# Side-chain changes in an antibody Fv against a RelE/ParE family toxin

The target is a type II toxin-antitoxin system RelE/ParE family toxin from Erysipelotrichales.

Target sequence: MDLNYRILYTDSAIDDLDKILSYLSGYKNPFILIKLKHDIDENLERIRLHPKSHPVILKRHQYEYRKLIICHYIFVYFVDSANKEITIFRIFHELEDYQNRLGTTNDY

Starting heavy chain (HC) and light chain (LC), each numbered sequentially: VH: QVQLVQSGAEVKKPGASVKVSCKASGYTFTDHSIHWVRQAPGQGLEWMGRISSKGGITKYAPRLQDRVTMTRDTSTSTVYMELSSLRSEDTAVYYCARKDTHGLAYWGQGTTVTVSS VL: DVVMTQSPLSLPVTLGQPASISCKSSQSPLSSFGEPSLNWFQQRPGQSPRRLIYWESDRASGVPDRFSGSGSGTDFTLKISRVEAEDVGVYYCMQTPNGLLTFGQGTRLEIK

Backbone model:
């Protein structure tokens, strides 16, 4: 299997991730953070093999945004097959109203 | 074609503030962050911070966080960087740049700020 | 904090000869998710920086193929196979760990 898809993060996704890691680093038990990092790595490797295996939740401009659930977090991503790129666009907590934030409240 | 056009050169005294603008065109403004990078005469590049287009969320370099403020106006597709309590060491060319997942691809022309006593 | 260290800081080169610039990252393990993006920039005298290389080895649009990037772990290299007069300038590496952008000190390339 050719695993040459690259995983990229938008600045917004980096900000989302930084907030999650900062929140979790407040716990005294380092295992929580280590487990999340492992689960992210494992799931991202799966989408390198099967980039379009998760459901499309939004189509905007030229992109199909897909949902990947990792632990309690929703990774919203899209695929550029021509350039072999997977872009993590946003990361939300599962209890957030992510569809509203993607489609209506975050659209300028 | 993506374009970032910055405001003109400024001369300031120590203790004053400066506000540099960066007007973006050629893309959907809210899809990308704008980063600010400065360069003192004869020196290297120093990242100052960025403002995300969505929500106006900022992240600043720790050395500057007490003095730098970045804002944006989505109606004019313009980002502003304000640096307060100016010192002679703040004399530099200030650049805005658009970041995407491939790095800082597009740069403004630079704004020279001179702080002289 | 991540520090990017470039060497050499000054690189005089004879026209037509190869040039090599090193960039080393002090990156801490487990400090970020995803692959930090390593970029190389060229700044010609009097101009804004120009992106040369992104993702360690991918050339930006319009960059001649005599420029190449490589790396392993925390060690990265920019190579110019044959230096031309237009290559005079300062070269910077940059990394984006944890959303903070960190530049190397720059390498000044001059023609002997």
């Amino acid at each position: 299997m050719d695993l040459n898809y690259r995983i990229l993060y938008t600045d917004s996704a980096i900000d989302d991730l930084d907030k999650i890691l900062s929140y979790l680093s407040g716990y005294k038990n380092p295992f929580i953070l280590i487990k999340l990092k492992h689960d992210i790595d494992e799931n991202l490797e799966r989408i390198r093999l099967h980039p379009k295996s998760h459901p499309v939740i939004l189509k905007r401009h030229q992109y199909e945004y897909r949902k990947l659930i990792i632990c309690h977090y929703i990774f919203v991503y899209f695929v550029d097959s021509a350039n072999k790129e997977i872009t993590i666009f946003r990361i939300f907590h599962e209890l957030e109203d992510y569809q509203n934030r993607l489609g209506t409240t975050n659209d300028y | 074609q993506v374009q970032l056009v910055q405001s003109g050169a400024e001369v300031k005294k120590p203790g004053a503030s400066v506000k540099v603008s960066c007007k973006a065109s050629g893309y959907t403004f809210t899809d990308h962050s704008i980063h600010w990078v400065r360069q003192a005469p004869g020196q290297g590049l120093e990242w100052m911070g960025r403002i995300s287009s969505k929500g106006g969320i900022t992240k600043y370099a720790p050395r500057l966080q007490d003095r730098v403020t970045m804002t944006r106006d989505t109606s004019t597709s313009t980002v502003y960087m304000e640096l307060s309590s100016l010192r002679s060491e703040d004399t530099a060319v200030y650049y805005c740049a658009r970041k995407d997942t491939h790095g800082l691809a597009y740069w403004g022309q630079g704004t020279t700020v001179t702080v002289s006593s | 904090d991540v520090v990017m260290t470039q060497s050499p800081l000054s690189l005089p080169v004879t026209l037509g000869q190869p040039a090599s610039i090193s960039c080393k990252s002090s990156q801490s393990p487990l400090s970020s998710f995803g692959e930090p993006s390593l970029n190389w920039f060229q700044q010609r005298p009097g101009q804004s920086p120009r992106r040369l290389i992104y993702w360690e080895s991918d050339r930006a649009s319009g960059v001649p193929d005599r420029f190449s990037g490589s790396g392993s772990g925390t060690d990265f290299t920019l190579k110019i196979s044959r230096v031309e007069a237009e290559d005079v300038g300062v070269y910077y590496c940059m990394q984006t760990p944890n959303g903070l952008l960190t530049f190397g000190q720059g390498t000044r390339l001059e023609i002997k």

All structures and effects on binding described here are computed predictions, not measurements.

## Candidate 1

What do two new aromatic rings in CDR-L1, LC L30F and G34Y, do?

Result: Computed binding goes up, and this becomes the running best. Where glycine only grazes target Y9, LC Y34 lies against target Y9, I14 and L17. LC F30 loses leucine's faint contact with target K37 and finds no lasting partner. Covering a hydrophobic patch plausibly helps, though the paired changes cannot be credited separately.

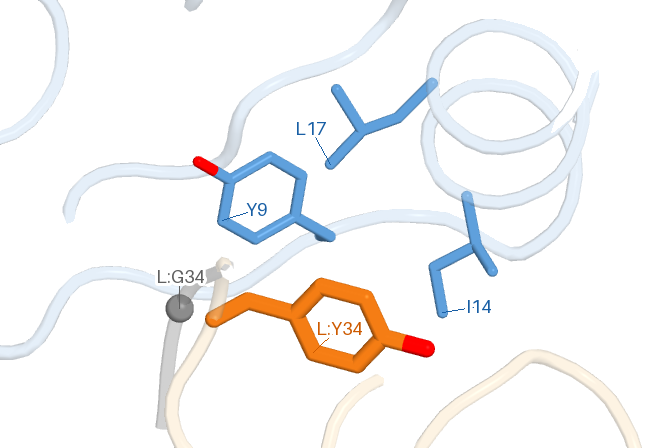
LC G34Y beside target Y9, I14 and L17, with the old residue gray, the new one orange and the target blue. Throughout, dashed lines are the polar contacts of just the one model drawn; a bond that most other predictions lack is treated as absent in the text.

## Candidate 2

What happens when HC G55L adds a side chain to CDR-H2?

Result: Predicted binding is greatly reduced. The glycine sits at the edge of target D107, and with leucine the complex cannot be placed reliably. The loop may need glycine's small size or backbone freedom.

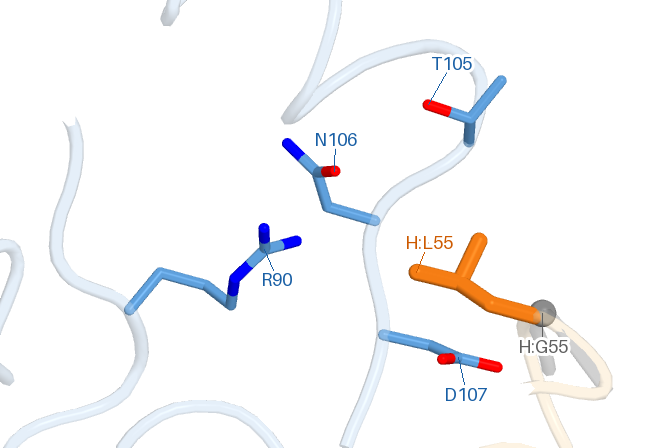
HC G55L, laid onto the earlier pose, near target R90, T105, N106 and D107.

## Candidate 3

How does removing a CDR-H2 charge with HC R50L play out?

Result: Predicted binding is essentially unchanged, so the running best stays. Arginine's salt bridges to target D11 and D15 disappear, and leucine only skims D11. New hydrogen bonds, from LC Y34 to target D18 and LC E35 to the target I7 backbone, may compensate.

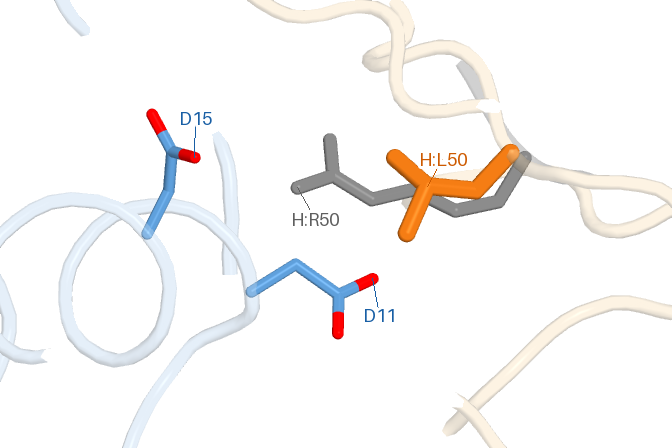
HC R50L with target D11 and D15.

## Candidate 4

Does an added acid in CDR-L1, LC S32E, make a difference?

Result: Computed binding holds about level, and the change is set aside. Glutamate rests against target K37, which serine hardly reaches, but the new hydrogen bond involves backbone, and no salt bridge forms.

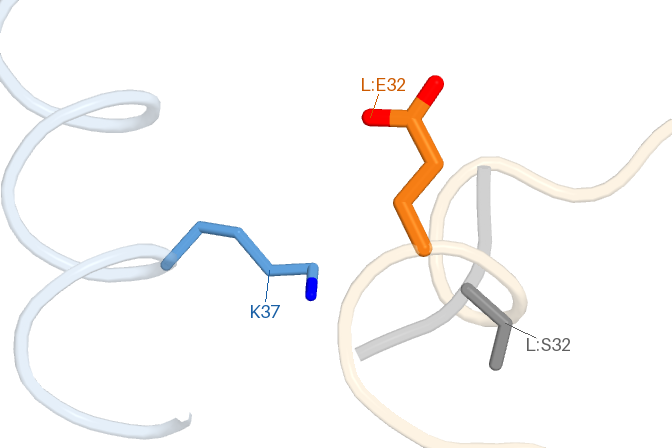
LC S32E beside target K37.

## Candidate 5

What about an acid in CDR-H2, HC S52D?

Result: Predicted binding is about the same, and serine stays. A glancing contact with target Y108 gives way to a hydrogen bond with target S12, which perhaps only repays the cost of stripping water from aspartate.

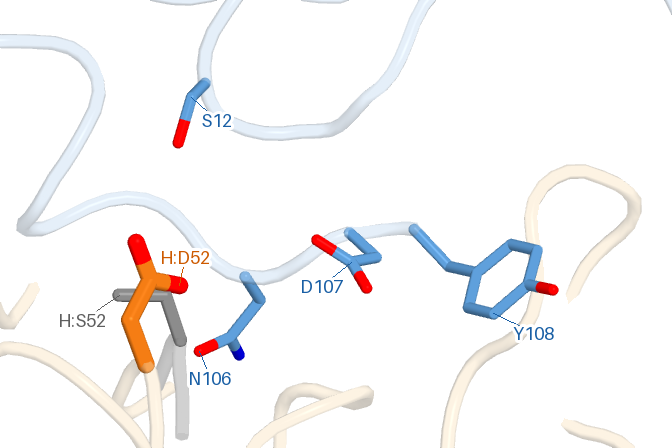
HC S52D among target S12, N106, D107 and Y108.

## Candidate 6

What follows when HC H102D trades a CDR-H3 ring for an acid?

Result: Computed binding hardly moves, and the running best stands. Histidine's contact with target L8 and hydrogen bond to target E85 vanish, as does the salt bridge from HC R50 to target D11. HC G55 gains a backbone hydrogen bond with target T104, but the contacts do not fully explain the tolerance.

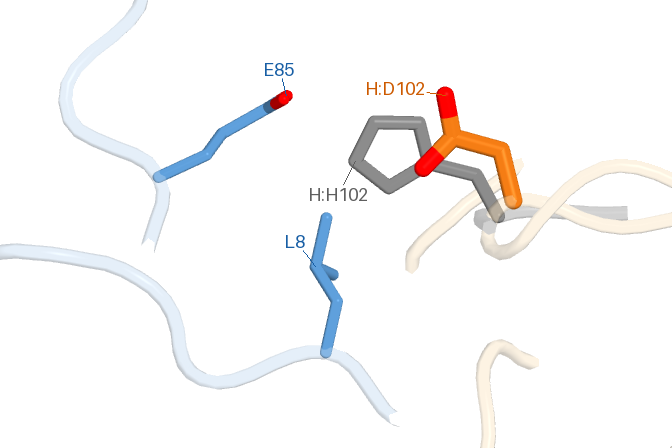
HC H102D with target L8 and E85.

## Candidate 7

How does a larger hydrophobic residue in CDR-H3, HC A105L, fare?

Result: Predicted binding is improved, and the change is carried forward. Neither residue contacts the target consistently, so any explanation is indirect, such as better support for the loop.

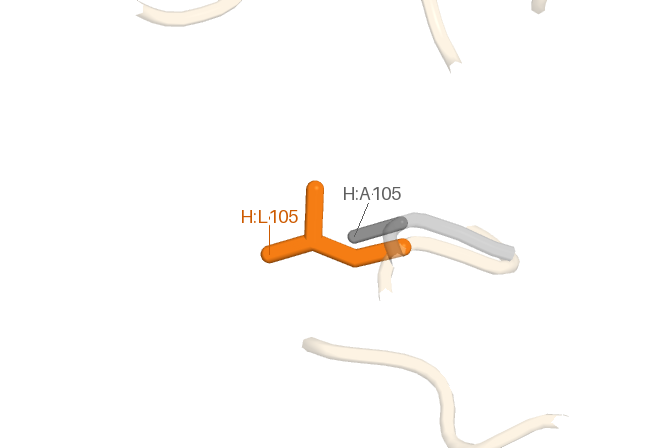
HC A105L, with no target residue close enough to draw.

## Candidate 8

What comes of pairing HC S53L in CDR-H2 with LC W55Q in CDR-L2?

Result: Computed binding goes down sharply. HC L53 lacks serine's backbone hydrogen bond to target D107, and HC D31 loses its own to target Y108. Tryptophan covers target R6 and L8, whereas LC Q55 reaches only R6. Either change could be responsible.

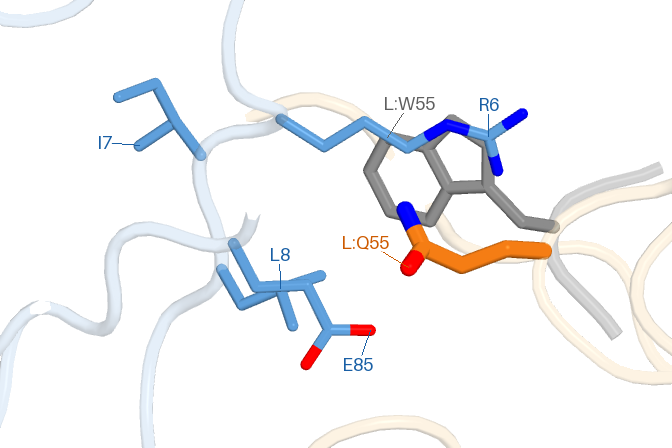
LC W55Q beside target R6, I7, L8 and E85.

## Candidate 9

What does a neutral, polar residue in CDR-H2, HC R50Q, do?

Result: Predicted binding is greatly reduced, and no dependable binding arrangement emerges. It is tempting to blame the loss of arginine's salt bridges to target D11 and D15, yet leucine loses them harmlessly in candidate 3, on an earlier running best. Charge alone does not explain this.

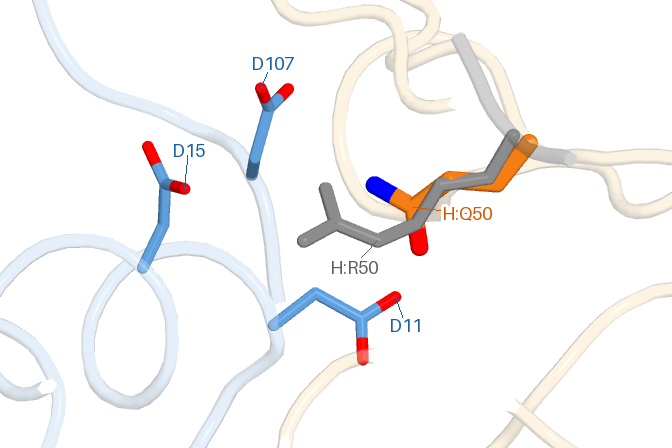
HC R50Q near target D11, D15 and D107.

## Candidate 10

How do more polar side chains in CDR-L1, LC F30Y and F33R, compare?

Result: Computed binding goes down steeply. LC F33 nestles among target L21, L36, K37 and I40, while arginine meets only target L17. LC F30 touches target L21 in the running best, but tyrosine does not. A charge probably suits this largely hydrophobic helical surface poorly, though neither change is tested alone.

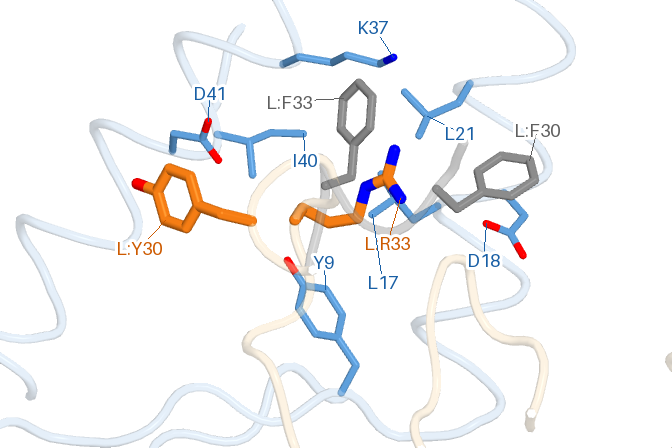
LC F33R and F30Y with target Y9, L17, D18, L21, K37, I40 and D41.

## Candidate 11

Does shortening a CDR-L1 acid with LC E35D matter?

Result: Predicted binding is reduced. In the running best, glutamate forms a salt bridge with target R48, whereas aspartate merely brushes target I7. The charge is the same, so reach seems to count.

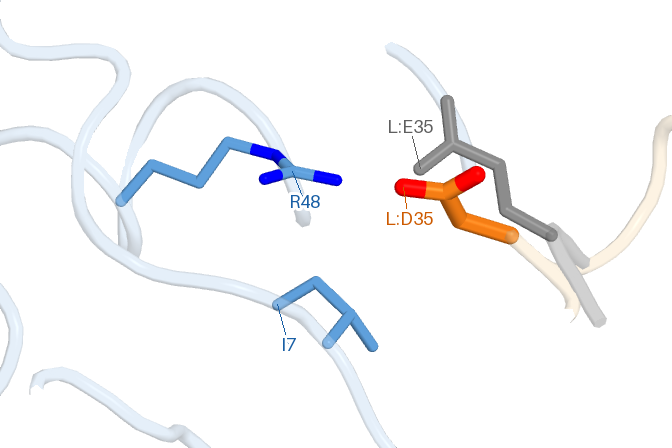
LC E35D with target I7 and R48.

## Candidate 12

What if HC K99T and T101R move a positive charge along CDR-H3?

Result: Predicted binding is roughly unchanged, and neither change is kept. HC T99 gives up lysine's salt bridge to target D11. HC R101 retains the contact with target L8, adds target F78 and Y108, and forms a salt bridge with target E85 and a hydrogen bond with T87. Gain and loss may cancel.

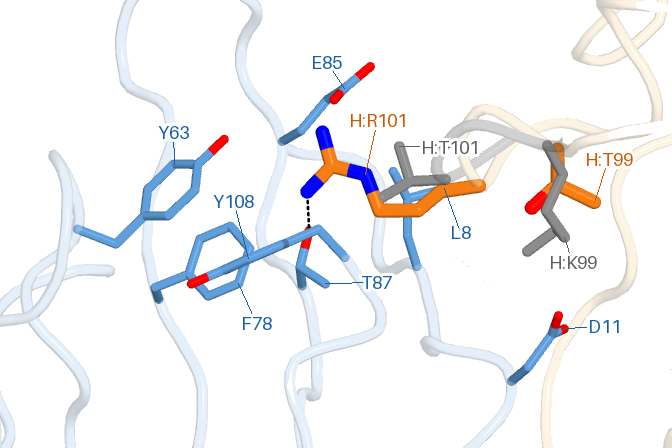
HC T101R and K99T among target L8, D11, Y63, F78, E85, T87 and Y108.

## Candidate 13

What is the effect of HC S33K in CDR-H1 with HC R50H in CDR-H2?

Result: Computed binding goes down a long way. Serine's hydrogen bonds to target D11 and D107 are replaced by a lysine that leans on D11 and hydrogen-bonds to target S12. Histidine keeps neither of arginine's salt bridges. A nearby positive charge apparently cannot substitute for the original arrangement.

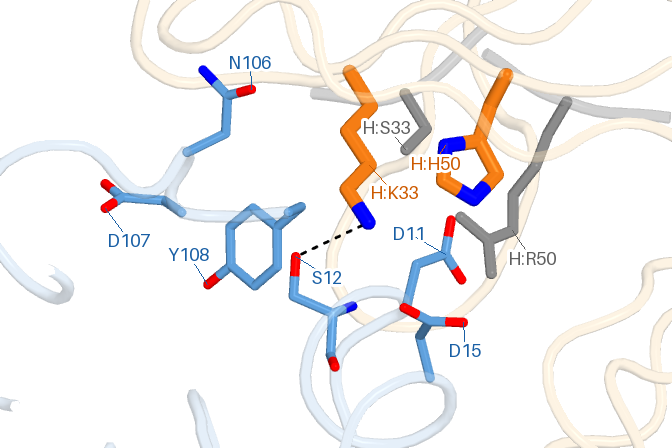
HC S33K and R50H with target D11, S12, D15, N106, D107 and Y108.

## Candidate 14

What happens when HC K99D reverses a charge in CDR-H3?

Result: Predicted binding is greatly reduced. The salt bridge to target D11 becomes a close meeting of two acids, and HC contacts with target T105 and Y108 are lost. Repulsion is a likely cause, since neutral threonine is tolerated here, at least alongside HC R101.

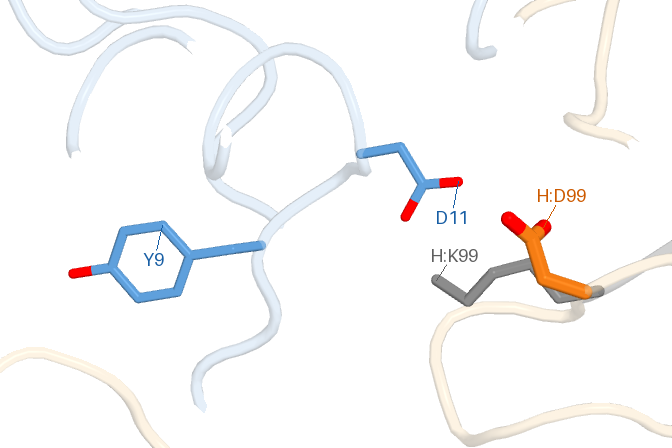
HC K99D beside target Y9 and D11.

## Candidate 15

How do bulkier CDR-H3 residues, HC T101I and H102Y, fare together?

Result: Computed binding goes up, giving a new running best. Threonine touches only target L8, while isoleucine also reaches T10 and T87. Tyrosine preserves histidine's contact with target L8 and hydrogen bond to E85, and adds a hydrogen bond to target R6. Together they appear to cover the target's strands more fully.

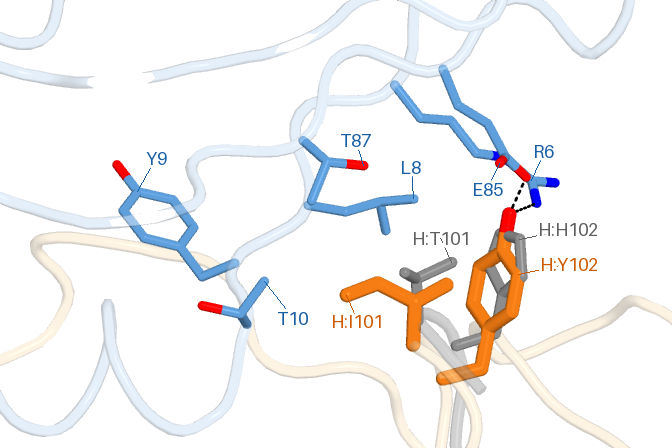
HC T101I and H102Y against target R6, L8, Y9, T10, E85 and T87.

## Candidate 16

What do HC H32Y in CDR-H1 and LC F30L in CDR-L1 bring?

Result: Predicted binding is about unchanged, so the running best stands. Either ring at HC position 32 lies against target Y108. LC L30 meets target L17, D18 and L21, where phenylalanine now has no stable contact, yet the pair brings no clear gain.

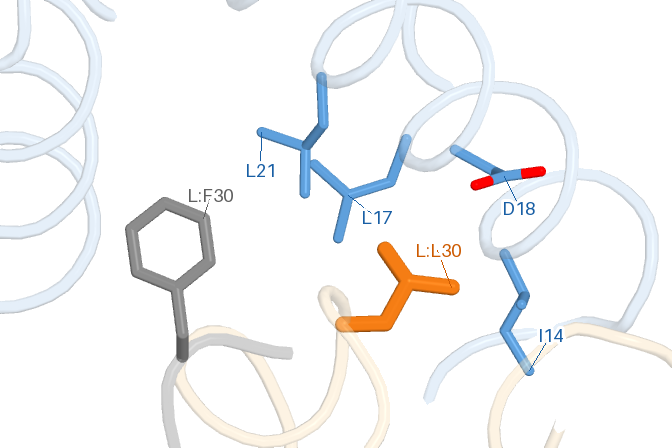
LC F30L, with the old binder laid onto the new pose, near target I14, L17, D18 and L21.

## Candidate 17

What about HC R50Y in CDR-H2 together with LC F33D in CDR-L1?

Result: Computed binding goes down sharply, and the binder's placement becomes uncertain. The pair removes both the arginine bridging target D11 and D15 and the ring lying on target L21, L36, K37 and I40. Aspartate probably suits that patch badly, but the effects cannot be separated.

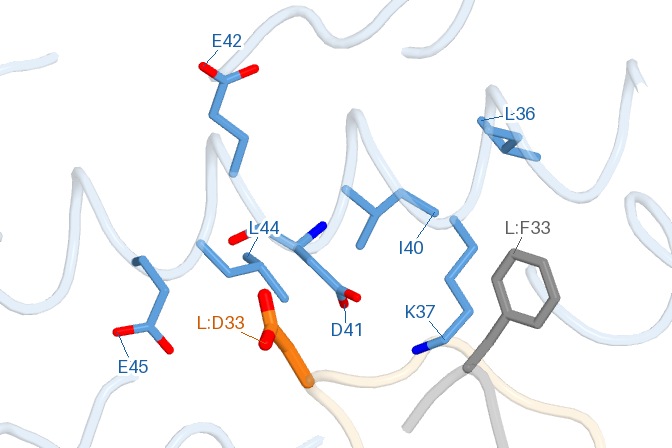
LC F33D, laid onto the earlier pose, near target L36, K37, I40, D41, E42, L44 and E45.

## Candidate 18

Where do HC I101T in CDR-H3 and LC Y34D in CDR-L1 lead?

Result: Predicted binding is reduced. Threonine keeps target L8 but loses T10 and T87, while aspartate keeps target Y9 but loses I14. Thinner packing at either site could account for the drop.

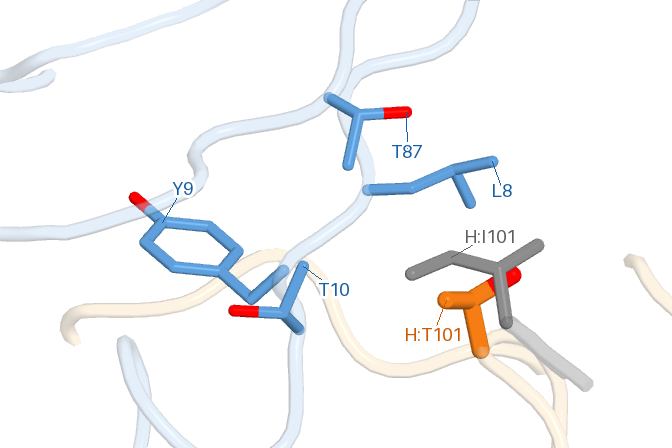
HC I101T with target L8, Y9, T10 and T87.

## What this target wants from a binder

Candidate 15 is the overall best, with predicted binding far above the start and a moderately confident modelled interface. It carries LC L30F and G34Y, and HC T101I, H102Y and A105L.

Final sequence: VH: QVQLVQSGAEVKKPGASVKVSCKASGYTFTDHSIHWVRQAPGQGLEWMGRISSKGGITKYAPRLQDRVTMTRDTSTSTVYMELSSLRSEDTAVYYCARKDIYGLLYWGQGTTVTVSS VL: DVVMTQSPLSLPVTLGQPASISCKSSQSPFSSFYEPSLNWFQQRPGQSPRRLIYWESDRASGVPDRFSGSGSGTDFTLKISRVEAEDVGVYYCMQTPNGLLTFGQGTRLEIK

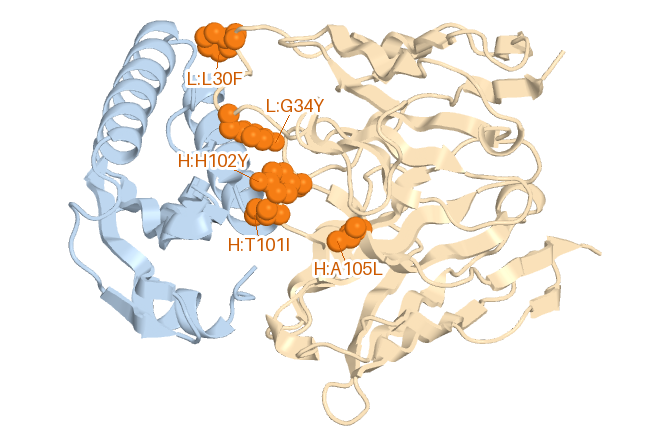
The whole final complex, with the target pale blue, the binder pale orange and side chains that differ from the start as orange spheres.

The predictions favor positive charges facing the target's helical acids D11 and D15, supplied by HC R50, K59 and K99, although leucine is tolerated at HC position 50 in one background. They favor aromatic rings on the hydrophobic patches: LC F33 against target L21, L36 and I40, and LC Y34 against target Y9 and I14. Around target R6, L8, E85 and T87, they favor the combined bulk of HC I101, HC Y102 and LC W55, with the tyrosine also providing hydrogen bonds. Leucine is preferred to alanine at HC position 105 despite having no lasting target contact.

The predictions argue against an acid at HC position 99, bulk at HC 55, glutamine at HC 50 and a shorter acid at LC 35. On the weaker evidence of paired changes, they also discourage charges at LC 33 and 34, lysine at HC 33, and replacing HC S53 or LC W55.